Sequence changes in a minibinder designed against a Bacillota VWFA domain-containing protein

Target, a VWFA domain-containing protein from Bacillota (possibly one domain of it): MSTIDLRKKIVQFTLEKKQLTGVTARVGVVLDISGSMRDLYARGIVQEVVERILAVACKFDDNGSLDVWVYDNEFSRLPPVTERDFEQYVQRHILKNPSIHKFGRNNEPPVMEDVIRKYTKEDKDSTPVFIIFINDGGVLKLTKKVIMKAAVQPIFWQFVGIGNSDFEVLEGLDNMTGRVVDNADFVHLDRIERVSDDELYDRLLNEFPHWLKAAKDKRILRA

Starting binder: SLLRATIPDLQRMVREFRREVEDDERNSGDRSPEAQERRARRRNLLARGEAELAELEALDRAQ

This is the structural model for those sequences.
Amino acid sequence: MSTIDLRKKIVQFTLEKKQLTGVTARVGVVLDISGSMRDLYARGIVQEVVERILAVACKFDDNGSLDVWVYDNEFSRLPPVTERDFEQYVQRHILKNPSIHKFGRNNEPPVMEDVIRKYTKEDKDSTPVFIIFINDGGVLKLTKKVIMKAAVQPIFWQFVGIGNSDFEVLEGLDNMTGRVVDNADFVHLDRIERVSDDELYDRLLNEFPHWLKAAKDKRILRA
Amino acid sequence: SLLRATIPDLQRMVREFRREVEDDERNSGDRSPEAQERRARRRNLLARGEAELAELEALDRAQ
């Protein structure tokens, strides 16, 4: 029994509890690689995050595939990861790849626009998109504008703030008005490496089912 | 091992869900067909979770 197989059992129980069995979704993870993230990459914490989120993709995606981006002041779209090809993914595709811009400053809108482009122009599909967006600091205020623009798209943005930082912009997501649906959520995990798998999946999947229903009601998703 | 790390997570999930199911059954006055079906689905999920946990615990003991 592989490590991913055990994580998939925990995900499956969480999905059944939240009545998300039978949901098909495309899953992506957007990983902060700014300078402050250097230690978390070196300690293998980001590799573990990829593995934990891959278990969600294995249950939601028909191909068991997780799309991956990294960003700082630039961004890179990386090869997707599967349960057959996850070992040392971060080392192989990010840390040992000199083509990947890394350890600069944060700039969220460009990578968010690339996520939107992938799923609404390149690979247009009626299937919902679940994006887990991982960052260790505040995001630019313009991030809210991208979220507002994306509210008519079949994309739900699950933001995860890690570490002990000020997340004022992301904490303000609940106060946003003028969207057809609430297409984003924010959770703060001070020490993500210390959060159990069951708590992580419970928190990641808390708002997605509410968005699925609201997006169907507003005809963003087909019934 | 990963098996030994996973069992406590599933134990906690099943224990907490059992409390939720039992509380809902004790405190719910809603007798609608929808509420009864919801309670039945949650009871069945709990039983499956308990069976999965028992299987993992048996595998751990066999090692």

All structures and binding outcomes described here came from computation, not measurement.

Candidate 1. D9R replaced Asp9 in the binder's first helix, which hydrogen-bonded to the backbone of target Asp197 and lay near the like charges of Asp197 and Asp198. When it was introduced into the starting sequence, predicted binding declined. The complex could not be modeled reliably, so the cause was unclear, but an opposite charge was evidently not enough to suit this acidic site.

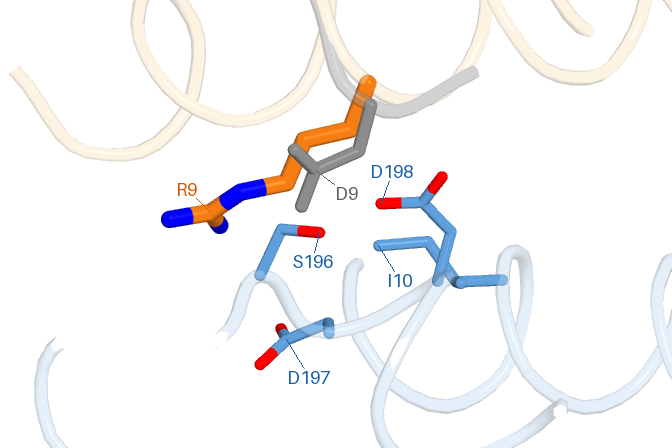
D9R near target Ile10, Ser196, Asp197 and Asp198, with the old side chain in gray, the new one in orange and target residues in blue. Each close-up shows one of several predicted models, with close polar atoms joined by dashes; the text counts only contacts that most of the models share.

Candidate 2. E52T altered Glu52 in the binder's second helix, which rested against target Lys9 and formed a salt bridge with it. The change greatly improved predicted binding and was carried forward in the parent sequence. Thr52 kept the contact without the charge pair. Exposed salt bridges often contribute little, and a compact side chain may have fitted better against the lysine's hydrocarbon stem.

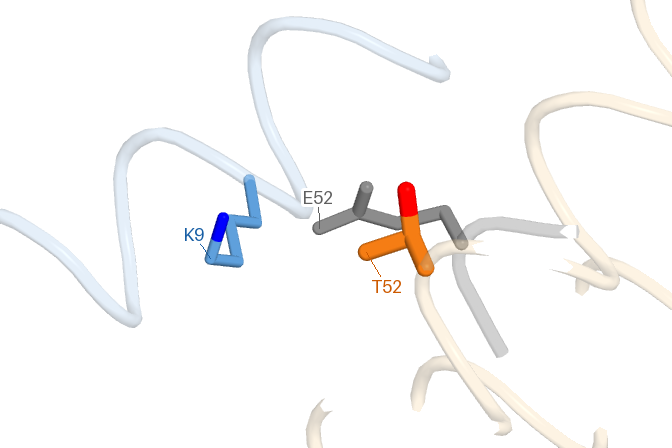
E52T beside target Lys9.

Candidate 3. L2Y changed Leu2, near the binder's N-terminus, which lay against target Thr3, Leu6 and Arg7. It probably impaired binding severely, according to the prediction. No dependable placement of the binder emerged. The large, rigid tyrosine ring may have been hard to accommodate against this end of the target helix.

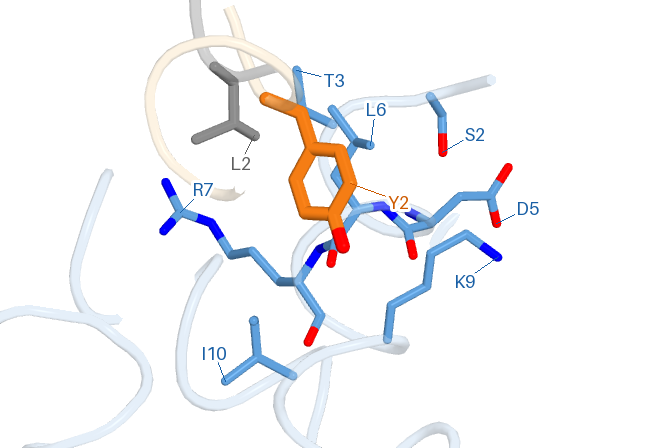
L2Y laid onto the parent's pose, with target Ser2, Thr3, Asp5, Leu6, Arg7, Lys9 and Ile10.

Candidate 4. M13S replaced Met13 in the binder's first helix, which reached target Ile10, Phe13, Thr14 and Asp198. When it was modeled, the complex was strongly destabilized. The binding arrangement became uncertain. A short, polar serine presumably could not cover the hydrophobic surface of Ile10 and Phe13 as the long, flexible methionine had.

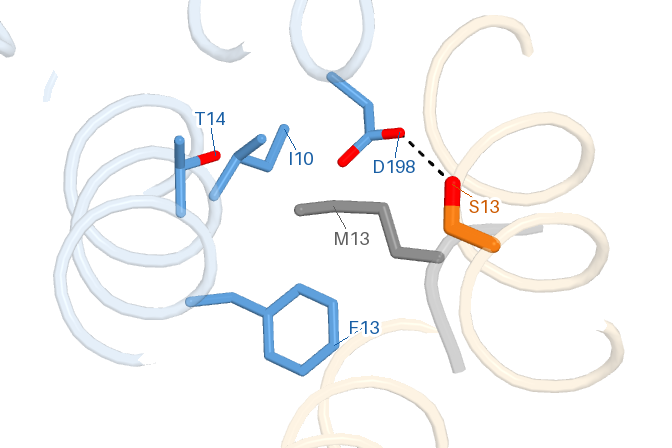
M13S with target Ile10, Phe13, Thr14 and Asp198.

Candidate 5. E20M altered Glu20 in the binder's first helix, the salt-bridge partner of target Lys17. With this change in the parent sequence, predicted binding fell sharply. Met20 still touched Lys17 but could not pair with its charge, and binder Phe17 lost contact with the same lysine. Nonpolar contact here seemed a poor substitute for a carboxylate.

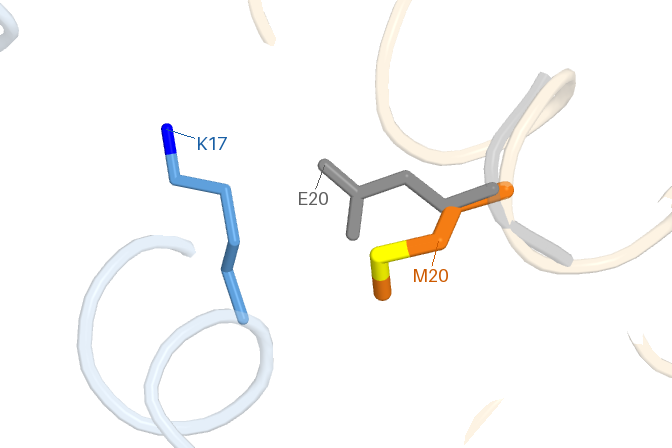
E20M beside target Lys17, with the parent binder laid onto the new pose.

Candidate 6. R41K exchanged one basic residue for another in the binder's second helix, where Arg41 only grazed target Gln19. The change weakened predicted binding considerably. Lys41 made no persistent contact with the target. The loss of so marginal an interaction did not explain the size of the effect.

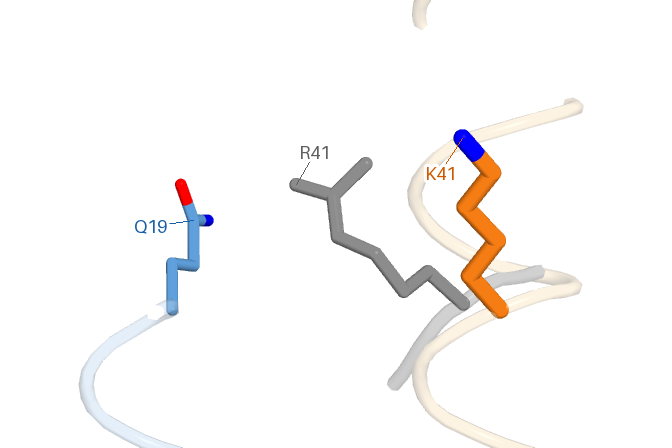
R41K near target Gln19.

Candidate 7. T6I replaced Thr6 in the binder's first helix, which sat against target Ile10. The prediction indicated that it probably improved binding, and it was retained in the parent sequence. Ile6 kept the Ile10 contact and also reached target Asp197. Isoleucine is branched like threonine but larger and wholly nonpolar, which likely made it a better neighbor for the aliphatic Ile10.

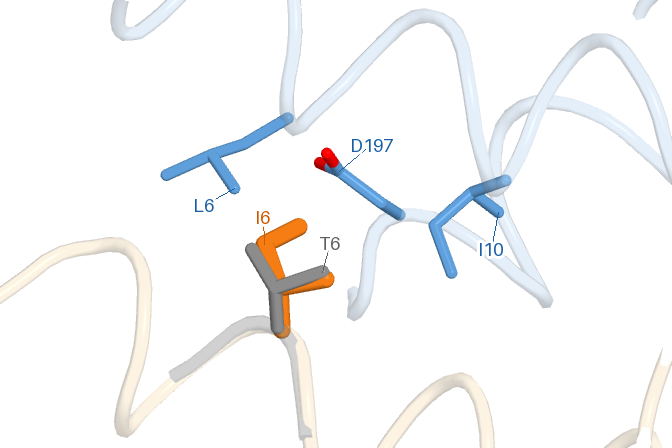
T6I with target Leu6, Ile10 and Asp197.

Candidate 8. L45Q changed Leu45 in the binder's second helix, which spanned target Phe13, Glu16 and Lys17. When it was modeled, the complex was destabilized. Gln45 touched only Glu16. The polar amide apparently gave up the hydrophobic cover that leucine had provided for the Phe13 ring and the stem of Lys17.

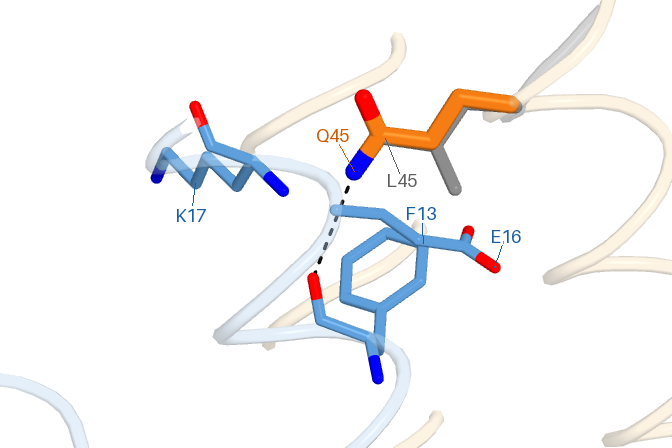
L45Q with target Phe13, Glu16 and Lys17.

Candidate 9. V14S altered Val14 in the binder's first helix, which made only glancing contact with target Phe13. On its introduction into the parent sequence, predicted binding dropped steeply. The model gave no trustworthy binding position. The faint target contact hardly accounted for this; valine may instead have supported the nonpolar core between the binder's helices.

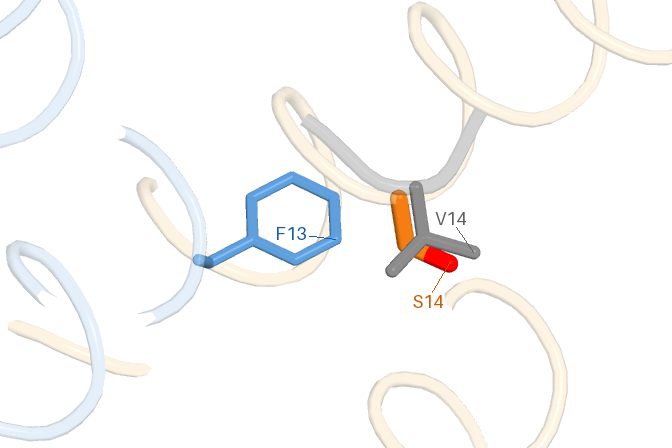
V14S near target Phe13.

Candidate 10. D9I replaced binder Asp9, which still hydrogen-bonded to the backbone of target Asp197 and lay close to the carboxylates of Asp197 and Asp198. The change improved predicted binding and joined the parent sequence. Ile9 nestled against target Ile10 and Asp198. Elsewhere, binder Leu56 gained contact with target Met1, while binder Ile6 and Met13 lost target Asp197 and Thr14, respectively. Removing charge repulsion and extending the hydrophobic contact probably outweighed the lost hydrogen bond; the arginine tried earlier had removed the repulsion too, but was long and charged.

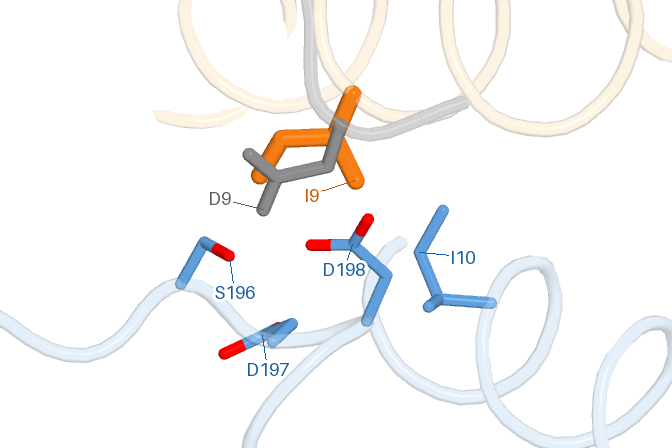
D9I with target Ile10, Ser196, Asp197 and Asp198.

Candidate 11. F17G removed the side chain of Phe17 in the binder's first helix, which leaned on target Phe13 and Lys17. By prediction, it probably made little difference to binding, and the parent sequence was kept. Gly17 had no lasting target contact, binder Val14 lost target Phe13, and the salt bridge from binder Glu20 to target Lys17 disappeared. Gains along the second helix may have compensated: Arg41 and Arg48 settled against target Gln19 and Glu16, respectively, and Glu55 formed a salt bridge with target Lys9. The aromatic ring thus appeared dispensable.

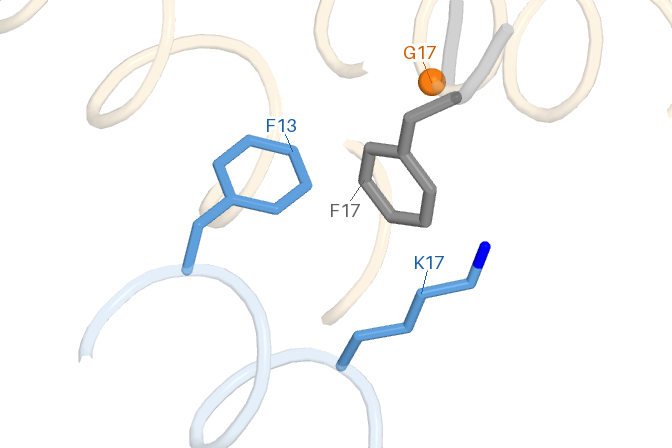
F17G with target Phe13 and Lys17.

Candidate 12. E20D shortened binder Glu20, still paired with target Lys17, by one methylene group. When it was modeled, the complex was markedly destabilized. Asp20 kept the charge but no longer engaged the target consistently. Together with E20M, this suggested that the position needed both negative charge and reach. However, F17G had lost the same salt bridge at no evident net cost, so the bridge may not have been the whole explanation.

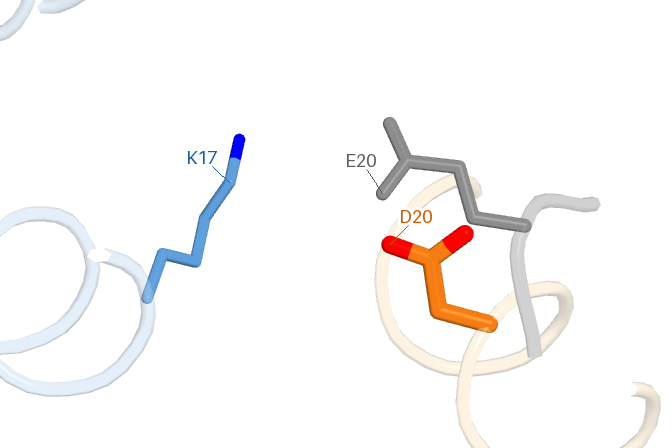
E20D near target Lys17.

Candidate 13. M13N replaced binder Met13, which at this stage contacted target Ile10, Phe13 and Asp198. When it was placed in the parent sequence, predicted binding declined greatly. As with serine, the binder could not be positioned with confidence. Both results pointed to a need for a long, nonpolar side chain over this hydrophobic patch.

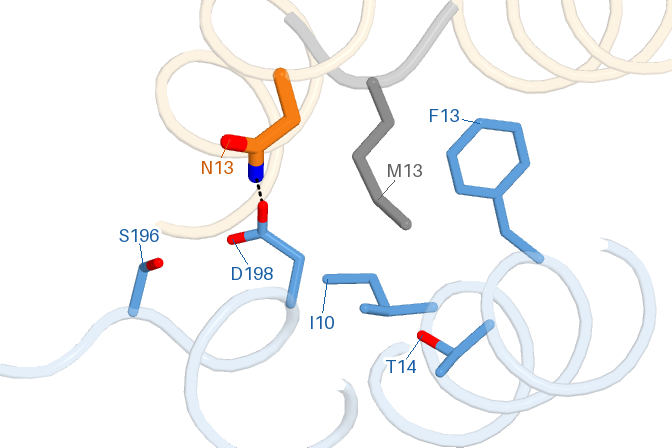
M13N with target Ile10, Phe13, Thr14, Ser196 and Asp198.

Candidate 14. L45F enlarged binder Leu45, which lay across target Phe13, Glu16 and Lys17. The change had essentially no effect on predicted binding and was not adopted. Phe45 kept Phe13 and Glu16 and traded Lys17 for target Gln12. Binder Leu10 gained target Phe13, whereas binder Arg48 lost its salt bridge to target Glu16 and binder Leu59 lost target Met1. Set beside L45Q, this suggested that hydrophobic cover of Phe13 mattered more than exact shape.

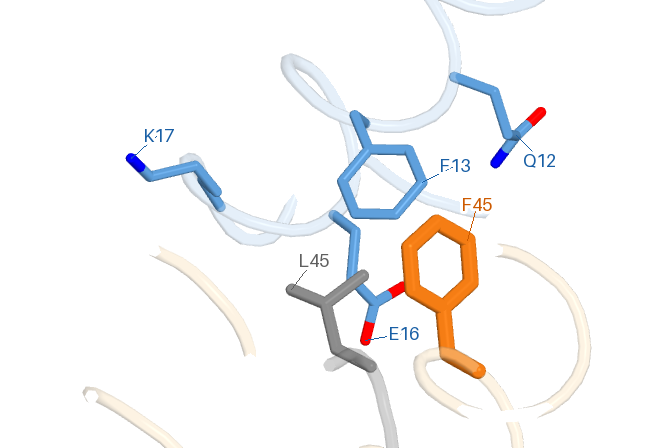
L45F with target Gln12, Phe13, Glu16 and Lys17.

Candidate 15. L2V trimmed binder Leu2, which touched target Thr3, Leu6 and Arg7. It probably left binding about the same, as computed, and the parent sequence stayed in place. Val2 retained Thr3 and Leu6 but not Arg7, and binder Leu56 picked up target Lys9. The site appeared to accept a smaller aliphatic residue much more readily than the bulkier tyrosine.

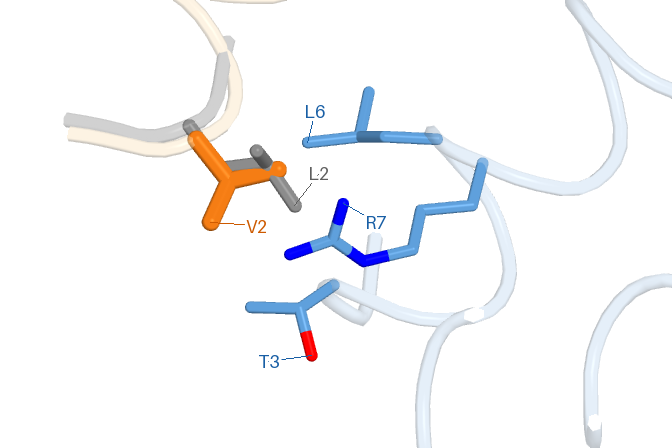
L2V with target Thr3, Leu6 and Arg7.

Candidate 16. F17Q replaced binder Phe17, which rested on target Phe13 and Lys17. When it was modeled, the complex was stabilized, and the change entered the parent sequence. Gln17 stayed against Phe13 and formed a hydrogen bond to Lys17. Binder Arg41 gained contact with target Gln19, and binder Val14 lost target Phe13. Glutamine likely suited this boundary between nonpolar and charged surface, offering the lysine an acceptor that neither the phenylalanine nor the glycine variant had at this position.

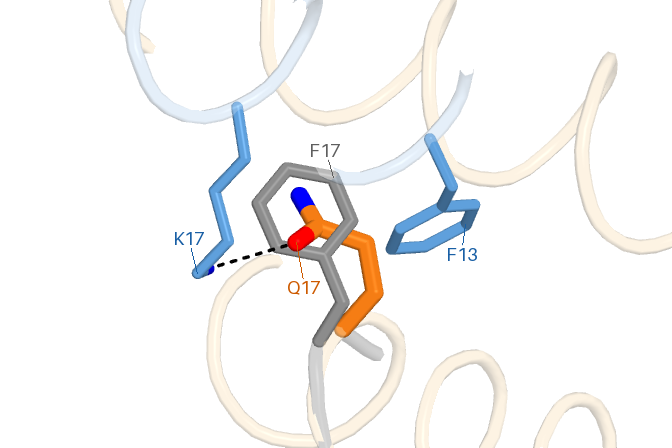
F17Q with target Phe13 and Lys17.

Candidate 17. G49R added a long side chain at Gly49 in the binder's second helix, which just brushed target Phe13. Once it was introduced into the parent sequence, predicted binding deteriorated sharply. Arg49 contacted Phe13, hydrogen-bonded to its backbone and formed a salt bridge with target Glu16. Meanwhile, binder Ile9 and Arg12 lost their interactions with target Ser196, and binder Glu20 lost its bridge to target Lys17. The added bulk probably displaced the first helix, costing more than the local contacts returned.

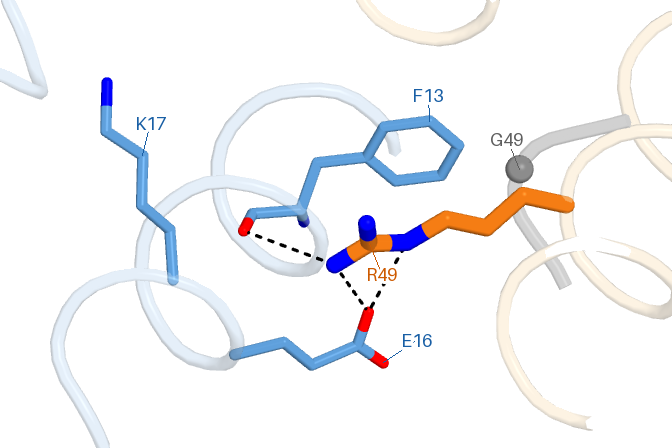
G49R with target Phe13, Glu16 and Lys17.

Candidate 16 was the best design overall. It combined E52T, T6I, D9I and F17Q, had a confidently modeled interface, and was predicted to bind far better than the starting binder.

Final binder: SLLRAIIPILQRMVREQRREVEDDERNSGDRSPEAQERRARRRNLLARGEATLAELEALDRAQ

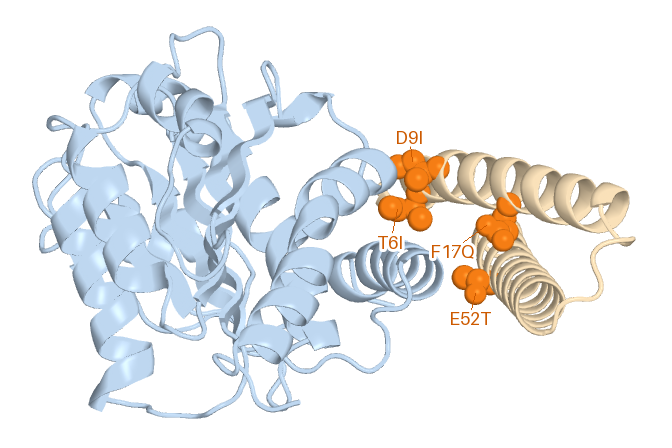
The whole final complex, with the target in pale blue, the binder in pale orange and side chains that differ from the start as orange spheres.

The predictions favored a binder that covered the hydrophobic stripe of target Leu6, Ile10 and Phe13 with nonpolar side chains. In the binder, this meant leucine or valine at position 2 beside Leu3, isoleucine at 6 and 9 alongside Leu10, methionine at 13, and leucine or phenylalanine at 45. Around that stripe, they favored glutamine at binder position 17 and full-length glutamate at 20, both facing target Lys17, and threonine over glutamate at 52, facing target Lys9. Binder Arg12 engaged target Ser196 and Asp198, binder Arg48 paired with target Glu16, and binder Leu56 and Leu59 met target Met1, although none of these was varied.

The predictions disfavored the polar replacements tried at binder positions 13, 14 and 45, aspartate or arginine at 9, methionine or aspartate at 20, and the bulk of tyrosine at 2 or arginine at 49. They also favored keeping Val14, Arg41 and Gly49, which were sensitive to change despite having had little contact with the target.